Biochemist: The target is a CsoR family copper-sensing transcriptional repressor from Candidatus Hakubella thermalkaliphila.

Target sequence: MSCYLKGKDKILIRLKRMEGQVRGIQRMVQQGKYCIDILTQLSSVMAASQKLGLIVLENHIQGCVRDTVSHKRDNASVEELVKVIQEFVKS

Starting binder: SDDDAGDNEDMSDAEIDALLAYMPALGREGSKEAAQLPTAQRRFLINFTRQLLARLIRRLRRRVARGRAKLSRRQRRELDALQRSVDAAA

A model of the two together, with the target as the first chain:
Amino acid sequence: MSCYLKGKDKILIRLKRMEGQVRGIQRMVQQGKYCIDILTQLSSVMAASQKLGLIVLENHIQGCVRDTVSHKRDNASVEELVKVIQEFVKS
Amino acid sequence: SDDDAGDNEDMSDAEIDALLAYMPALGREGSKEAAQLPTAQRRFLINFTRQLLARLIRRLRRRVARGRAKLSRRQRRELDALQRSVDAAA
């Protein structure tokens, strides 16, 4: 689907932040923190992941638009994109 | 932030038309697939798709505001109609 991922640096910065959040959860587990506190932090990682998914897809669509003008892409890429979104939602 | 370097790239008239065609197609296909899902997943797919469309519209509007895209009257009407559809789904 995606031949090129624009905004790689910004995506990597967000991934680095999420890595830190996960390491923080690891420390909470090690310290025996309450499960509710751990679930709250997991919810924050889930929200960050969803936002990153939106950013990745937004950037992908911008590339698809440019490729359509340059490369004769057709509407099949819309259907493929929705299929990817559907799988992301299901997981 | 949501206003990355991509917001500063020039868009040709053809690219604007392609984007304005892509967004409604995405919305229609998303609605089609959502109708086949259990309620919780349906709501999630509709909301995720709505957020994606909102982001695409905001980015195009920022490009217009920065002089990186110039909308014809028809393109402006199409964008405004998309905006209303996204707002109604919220």
């Amino acid at each position: 689907m995606s031949c090129y991922l624009k905004g790689k640096d910004k995506i990597l910065i967000r991934l680095k932040r999420m890595e830190g959040q996960v390491r923080g959860i690891q420390r909470m587990v090690q310290q025996g923190k309450y499960c509710i506190d751990i679930l709250t932090q997991l919810s924050s990682v889930m929200a960050a992941s969803q936002k990153l998914g939106l950013i990745v897809l937004e950037n992908h669509i911008q590339g698809c638009v440019r490729d359509t003008v340059s490369h004769k892409r057709d509407n099949a890429s819309v259907e493929e994109l929705v299929k990817v979104i559907q799988e992301f939602v299901k997981s | 932030s949501d206003d990355d370097a991509g917001d500063n790239e020039d868009m040709s008239d053809a690219e604007i038309d392609a984007l304005l065609a892509y967004m409604p197609a995405l919305g229609r296909e998303g609605s089609k697939e959502a109708a086949q899902l259990p309620t919780a997943q349906r709501r999630f797919l509709i909301n995720f798709t709505r957020q994606l469309l909102a982001r695409l519209i905001r980015r195009l509007r920022r490009r217009v505001a920065r002089g990186r895209a110039k909308l014809s009257r028809r393109q402006r009407r199409e964008l405004d109609a998309l905006q209303r559809s996204v707002d109604a789904a919220a």

Structural biologist: All structures and binding effects here are computed predictions, not measurements.

Biochemist: The first design is D10->E, in a binder loop where the aspartate only grazes target R66. Would you expect it to raise or lower binding?

Structural biologist: Neither, most likely. E10 makes a hydrogen bond to R66 involving the backbone, but with no evident benefit. The starting binder remains the current lead.

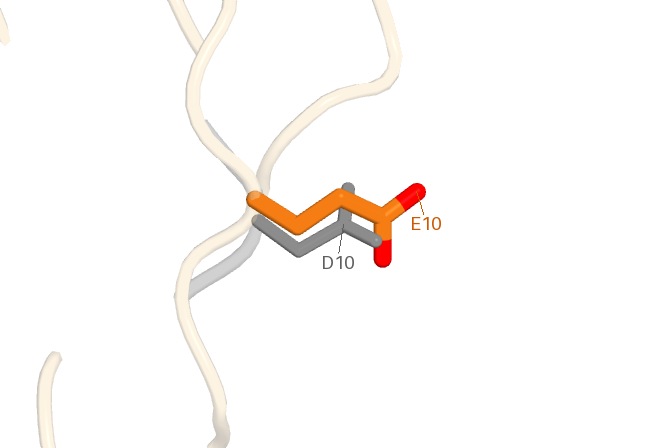
Binder D10->E, with no target residue near enough to draw; close-ups show old side chains in gray, new ones in orange and target residues in blue. Each close-up shows one of several predicted models, with close polar atoms joined by dashes; only those that persist from model to model count as bonds in the text.

Biochemist: G30, in the binder's second helix, hardly reaches target V82. Is predicted binding better after G30->V?

Structural biologist: Better, yes. V30 rests against V82, and binder L45 gains contact with target Q86. Valine probably covers a hydrophobic surface that glycine leaves bare. This becomes the current lead.

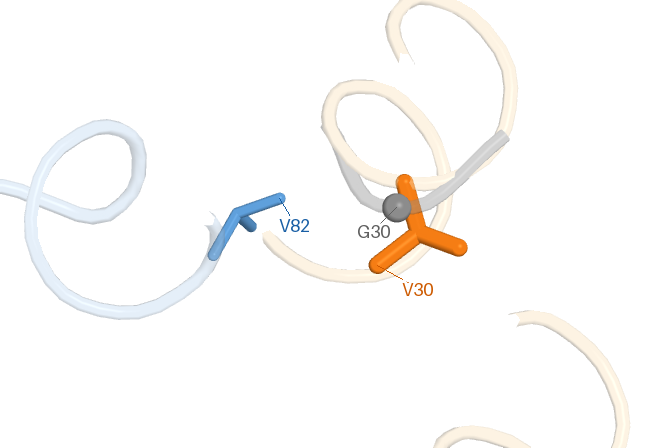
Binder G30->V beside target V82.

Biochemist: G6, in the binder's first helix, has no steady target contact. Is G6->D favourable in the models?

Structural biologist: Neutral. D6 just brushes target N59, and binder E15 settles against target R66, apparently too little to matter. The current lead stays.

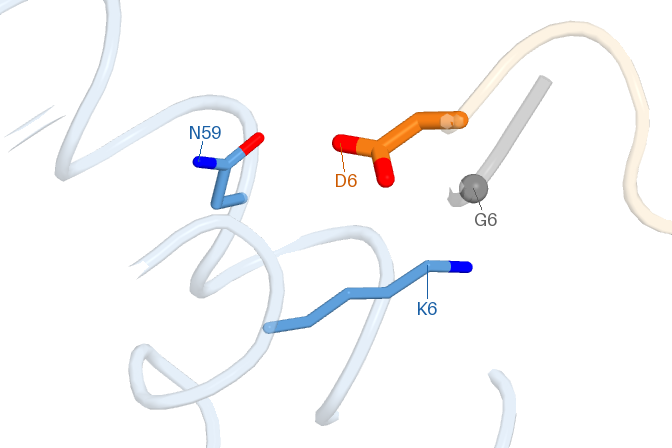
Binder G6->D with target K6 and N59.

Biochemist: A14, in the binder's second helix, lies against target V69. Is the interaction likely to be reinforced by A14->E?

Structural biologist: No, likely left as is. E14 keeps that contact, presumably through its nonpolar stem, while binder L56 picks up target Q62. We keep the current lead.

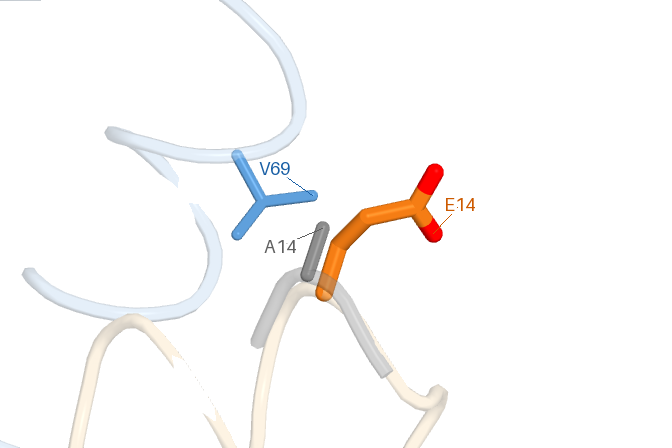
Binder A14->E next to target V69.

Biochemist: Next is D10->I/A18->K/Y22->H. Binder D10 skims target R66, A18 skims V65 and V69, and Y22 nestles against I61, V78 and L81. Does this weaken the modelled interaction?

Structural biologist: Yes, severely, and the design is dropped. No reliable bound arrangement emerges. A smaller, more polar histidine and a charged lysine could both suit these hydrophobic surfaces poorly, but no single replacement can be blamed.

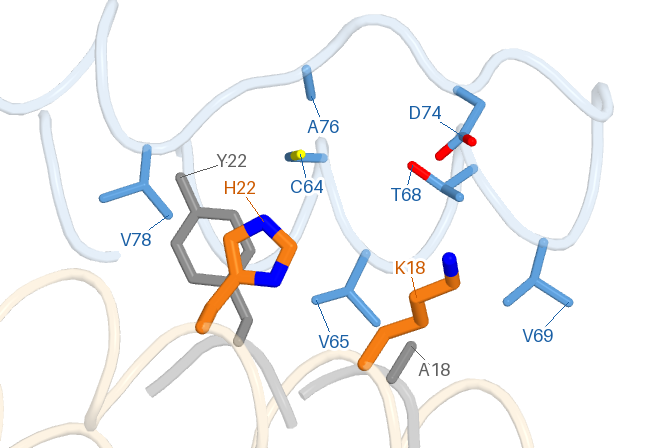
Binder Y22->H and A18->K, with target residues including V65, V69 and V78.

Biochemist: L19, in the binder's second helix, leans on target V65. What does L19->R do to predicted affinity?

Structural biologist: Lowers it, so leucine stays. R19 still meets V65 and hydrogen-bonds to target Q62, but brings positive charge close to target R66. The binder also loses E9's salt bridge to target K6, A14's contact with V69 and R63's hydrogen bond to Q62. Repulsion and those losses may outweigh the new bonds.

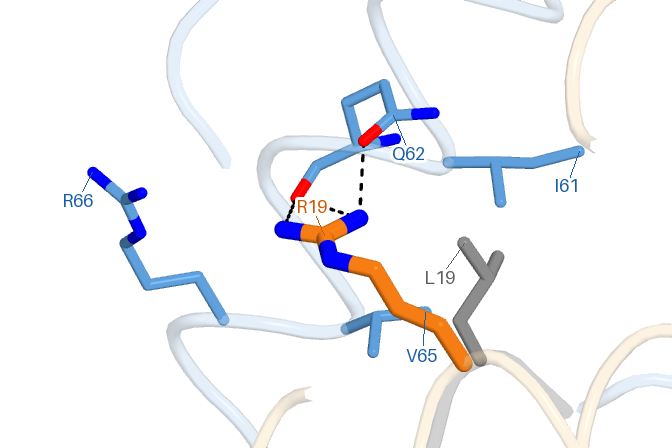
Binder L19->R among target I61, Q62, V65 and R66.

Biochemist: F48, in the binder's third helix, touches target L54, L57, I85, F88 and V89. Should F48->V raise or lower binding?

Structural biologist: Lower it, most likely. V48 reaches only V89. Valine is hydrophobic, but seems too short to span the patch that the ring covers. The current lead keeps phenylalanine.

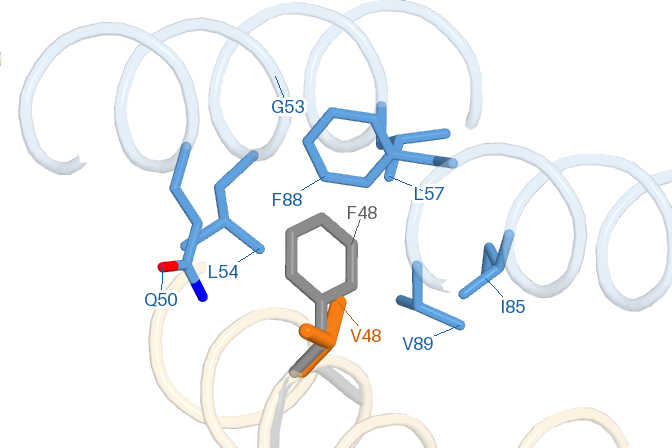
Binder F48->V facing target L54, L57, I85, F88 and V89.

Biochemist: E29, in the binder's second helix, lies along target V78, E79 and V82, close to E79's matching charge. Is computed binding better after E29->D?

Structural biologist: No, it's worse, and we keep glutamate. D29 holds only V78, though binder L26 gains target L81. The extra length of glutamate probably supplies packing worth more than the repulsion costs.

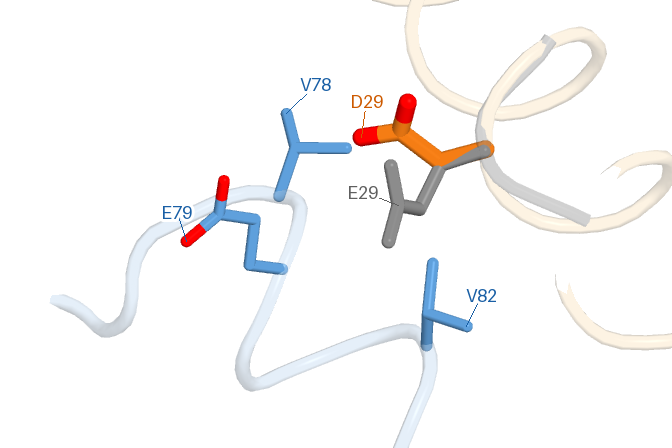
Binder E29->D with target V78, E79 and V82.

Biochemist: Back to binder Y22, against target I61, V78 and L81. Is Y22->F predicted to be favourable?

Structural biologist: Neither favourable nor harmful. F22 keeps the same partners, suggesting that the hydrophobic ring does the work and the hydroxyl is dispensable. The current lead is unchanged.

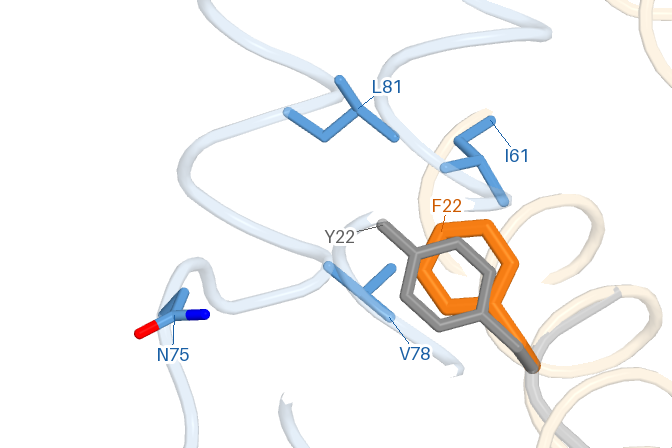
Binder Y22->F with target I61, N75, V78 and L81.

Biochemist: R55, in the binder's third helix, touches target L54 and forms a salt bridge with E58, but sits near positive K51. Is R55->W likely to reinforce the interaction?

Structural biologist: No, likely undermine it, so arginine stays. W55 contacts all of those residues and hydrogen-bonds to E58, but cannot form the salt bridge. Binder Q51, L52 and R59 also lose contacts. Target E58 seems to prefer a charged partner over a bulky ring.

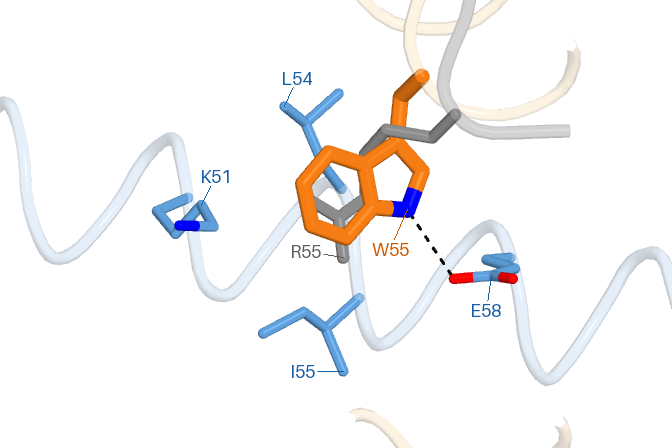
Binder R55->W with target K51, L54, I55 and E58.

Biochemist: Now G6->D/A14->E/F44->R. Binder G6 has no steady partner, A14 meets target V69, and F44, in the third helix, only grazes V89. Does this weaken the predicted interaction?

Structural biologist: No, it tightens, and this becomes the current lead. R44 lies against V89 and hydrogen-bonds to its backbone, D6 brushes target N59, and E14 keeps V69. Elsewhere, binder D2 forms a salt bridge with target R14, and binder L37 meets Q86. The first two replacements were neutral individually, which makes R44 a plausible contributor, but it is never tried alone and the combination may matter.

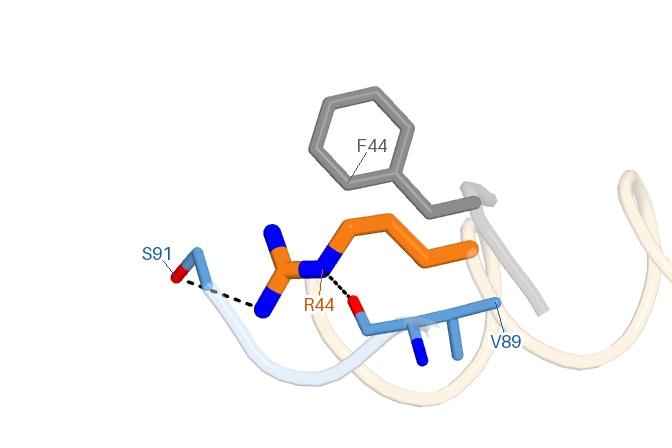
Binder F44->R near target V89 and S91.

Biochemist: Binder E9 and E15 both form salt bridges with target R66; E9 also touches C3, and E15 touches V65 and V69. F48 covers the hydrophobic patch around target L57. What does E9->L/E15->I/F48->D do to expected affinity?

Structural biologist: Lowers it sharply, leaving no trustworthy model of the complex, so it is discarded. It removes R66's acidic partners and puts a charge against hydrophobic side chains. Either could be costly, and this design cannot separate them.

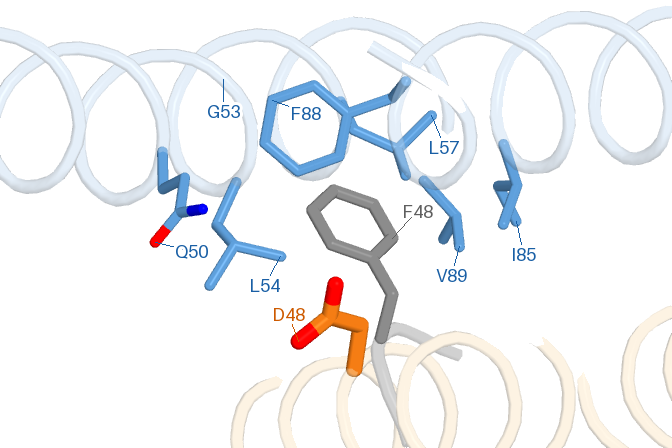
Binder F48->D facing target L54, L57, I85, F88 and V89.

Biochemist: In the binder's third helix, F48 covers that same patch, Q51 touches target L54, and L56 touches E58 and I61. Would F48->Y/Q51->S/L56->V be expected to raise or lower binding?

Structural biologist: Neither, most likely, so the current lead stands. Y48 contacts target Q50, L54, F88 and V89, with hydrogen bonds to the backbone of Q50 and L54. S51 keeps L54, V56 only skims its neighbours, and binder D2 loses its salt bridge. Retaining a ring at 48 may be why this is tolerated, though gains and losses could be cancelling.

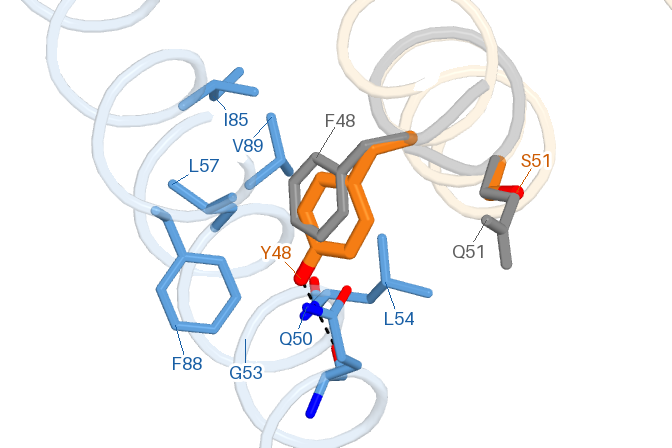
Binder F48->Y and Q51->S, with target residues including Q50, L54, F88 and V89.

Biochemist: Binder M11, in a loop, and R76, in the fourth helix, have no steady target contacts. E33, in the second helix, touches target V82 and forms a salt bridge with K83. Is modelled binding better after M11->E/E33->L/R76->Q?

Structural biologist: Not better; about the same, and we don't adopt it. L33 contacts V82 and Q86, E11 grazes target R66, and Q76 has no partner. Binder R59 loses target E58 and N59 but hydrogen-bonds to Q62. New contacts may offset the lost salt bridges.

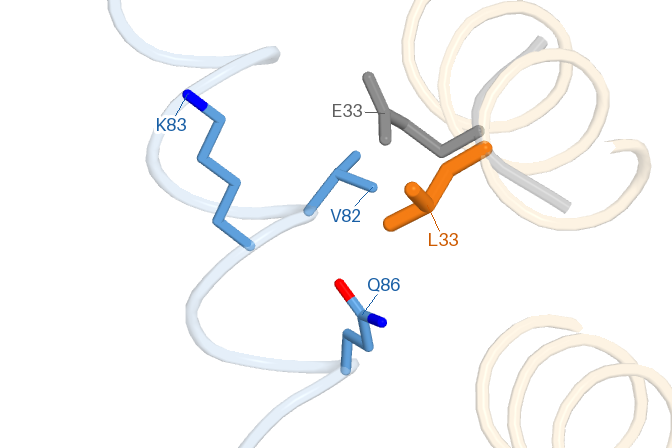
Binder E33->L with target V82, K83 and Q86.

Biochemist: Binder L56 sits against target E58 and I61. Is L56->Y a favourable replacement in the predictions?

Structural biologist: No, strongly unfavourable, so leucine stays. Y56 keeps both partners and hydrogen-bonds to the backbone of target E58 and Q62, while binder R59 loses its hydrogen bond to N59 and its packing against Q62. The ring may crowd a site that tolerated valine in combination, but the contacts don't fully explain so large a drop.

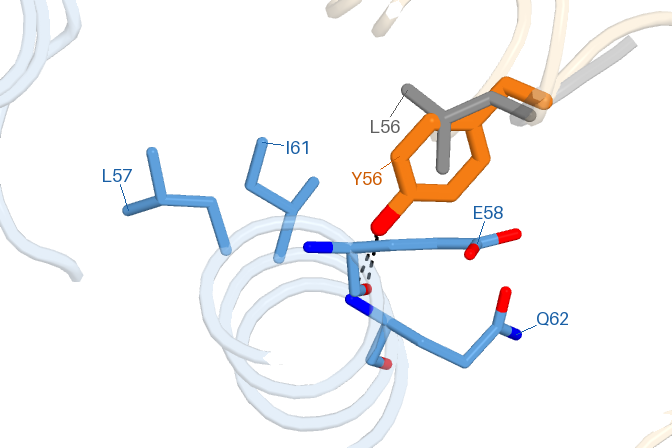
Binder L56->Y with target L57, E58, I61 and Q62.

Biochemist: D4, in the binder's first helix, makes only glancing contact with target K10. Is D4->G likely to reinforce the interaction?

Structural biologist: No, likely to leave it as is. G4 has no steady partner, and binder D2's salt bridge with target R14 disappears, suggesting that this end contributes little. The current lead holds.

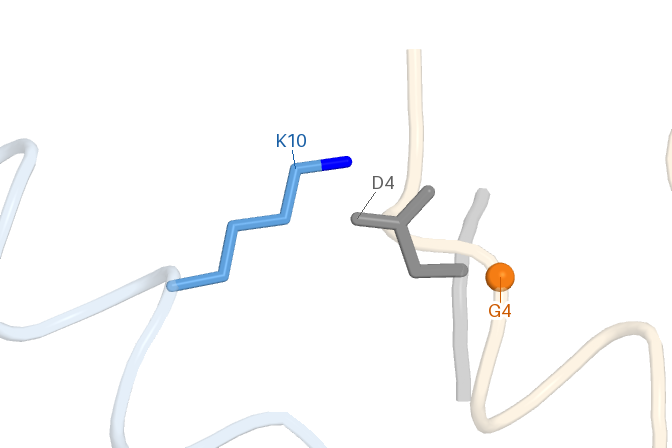
Binder D4->G near target K10.

Biochemist: Which design is best overall?

Structural biologist: The one carrying G6->D/A14->E/G30->V/F44->R. It is predicted to bind far better than the start, with a confidently modelled interface.

Final binder: SDDDADDNEDMSDEEIDALLAYMPALGREVSKEAAQLPTAQRRRLINFTRQLLARLIRRLRRRVARGRAKLSRRQRRELDALQRSVDAAA

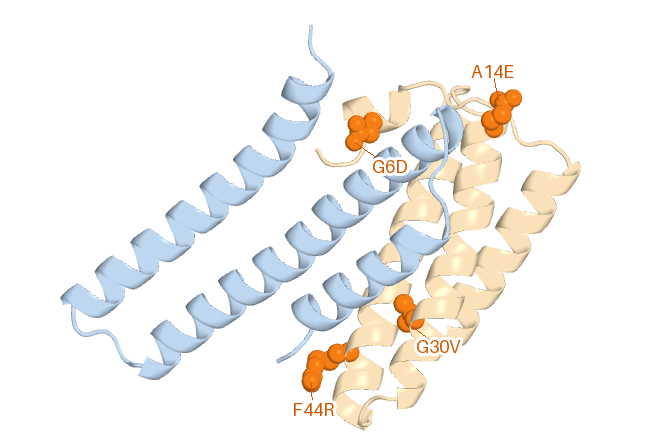
The final complex, with the target pale blue, the binder pale orange and side chains that differ from the start as orange spheres.

Biochemist: What does this target want from a binder?

Structural biologist: The predictions favour hydrophobic coverage by the binder's second and third helices. Position 48 suits an aromatic ring over target L54, L57, I85, F88 and V89, and position 22 suits tyrosine or phenylalanine against I61, V78 and L81. They also favour valine at 30 against target V82, leucine at 19 against V65, and a modest aliphatic side chain at 56 beside I61.

Around that core, they favour arginine at binder 55 for target E58, and glutamate at 29 for its reach. Binder E9 and E15 paired with target R66, and binder R44 bonded to V89's backbone, look worth keeping, although the evidence comes only from combined replacements.

Avoid shortening binder 29 or 48, putting arginine at 19 near target R66, or placing bulky rings at 55 or 56. In these models, extra hydrogen bonds do not reliably make up for a poor fit in size or charge.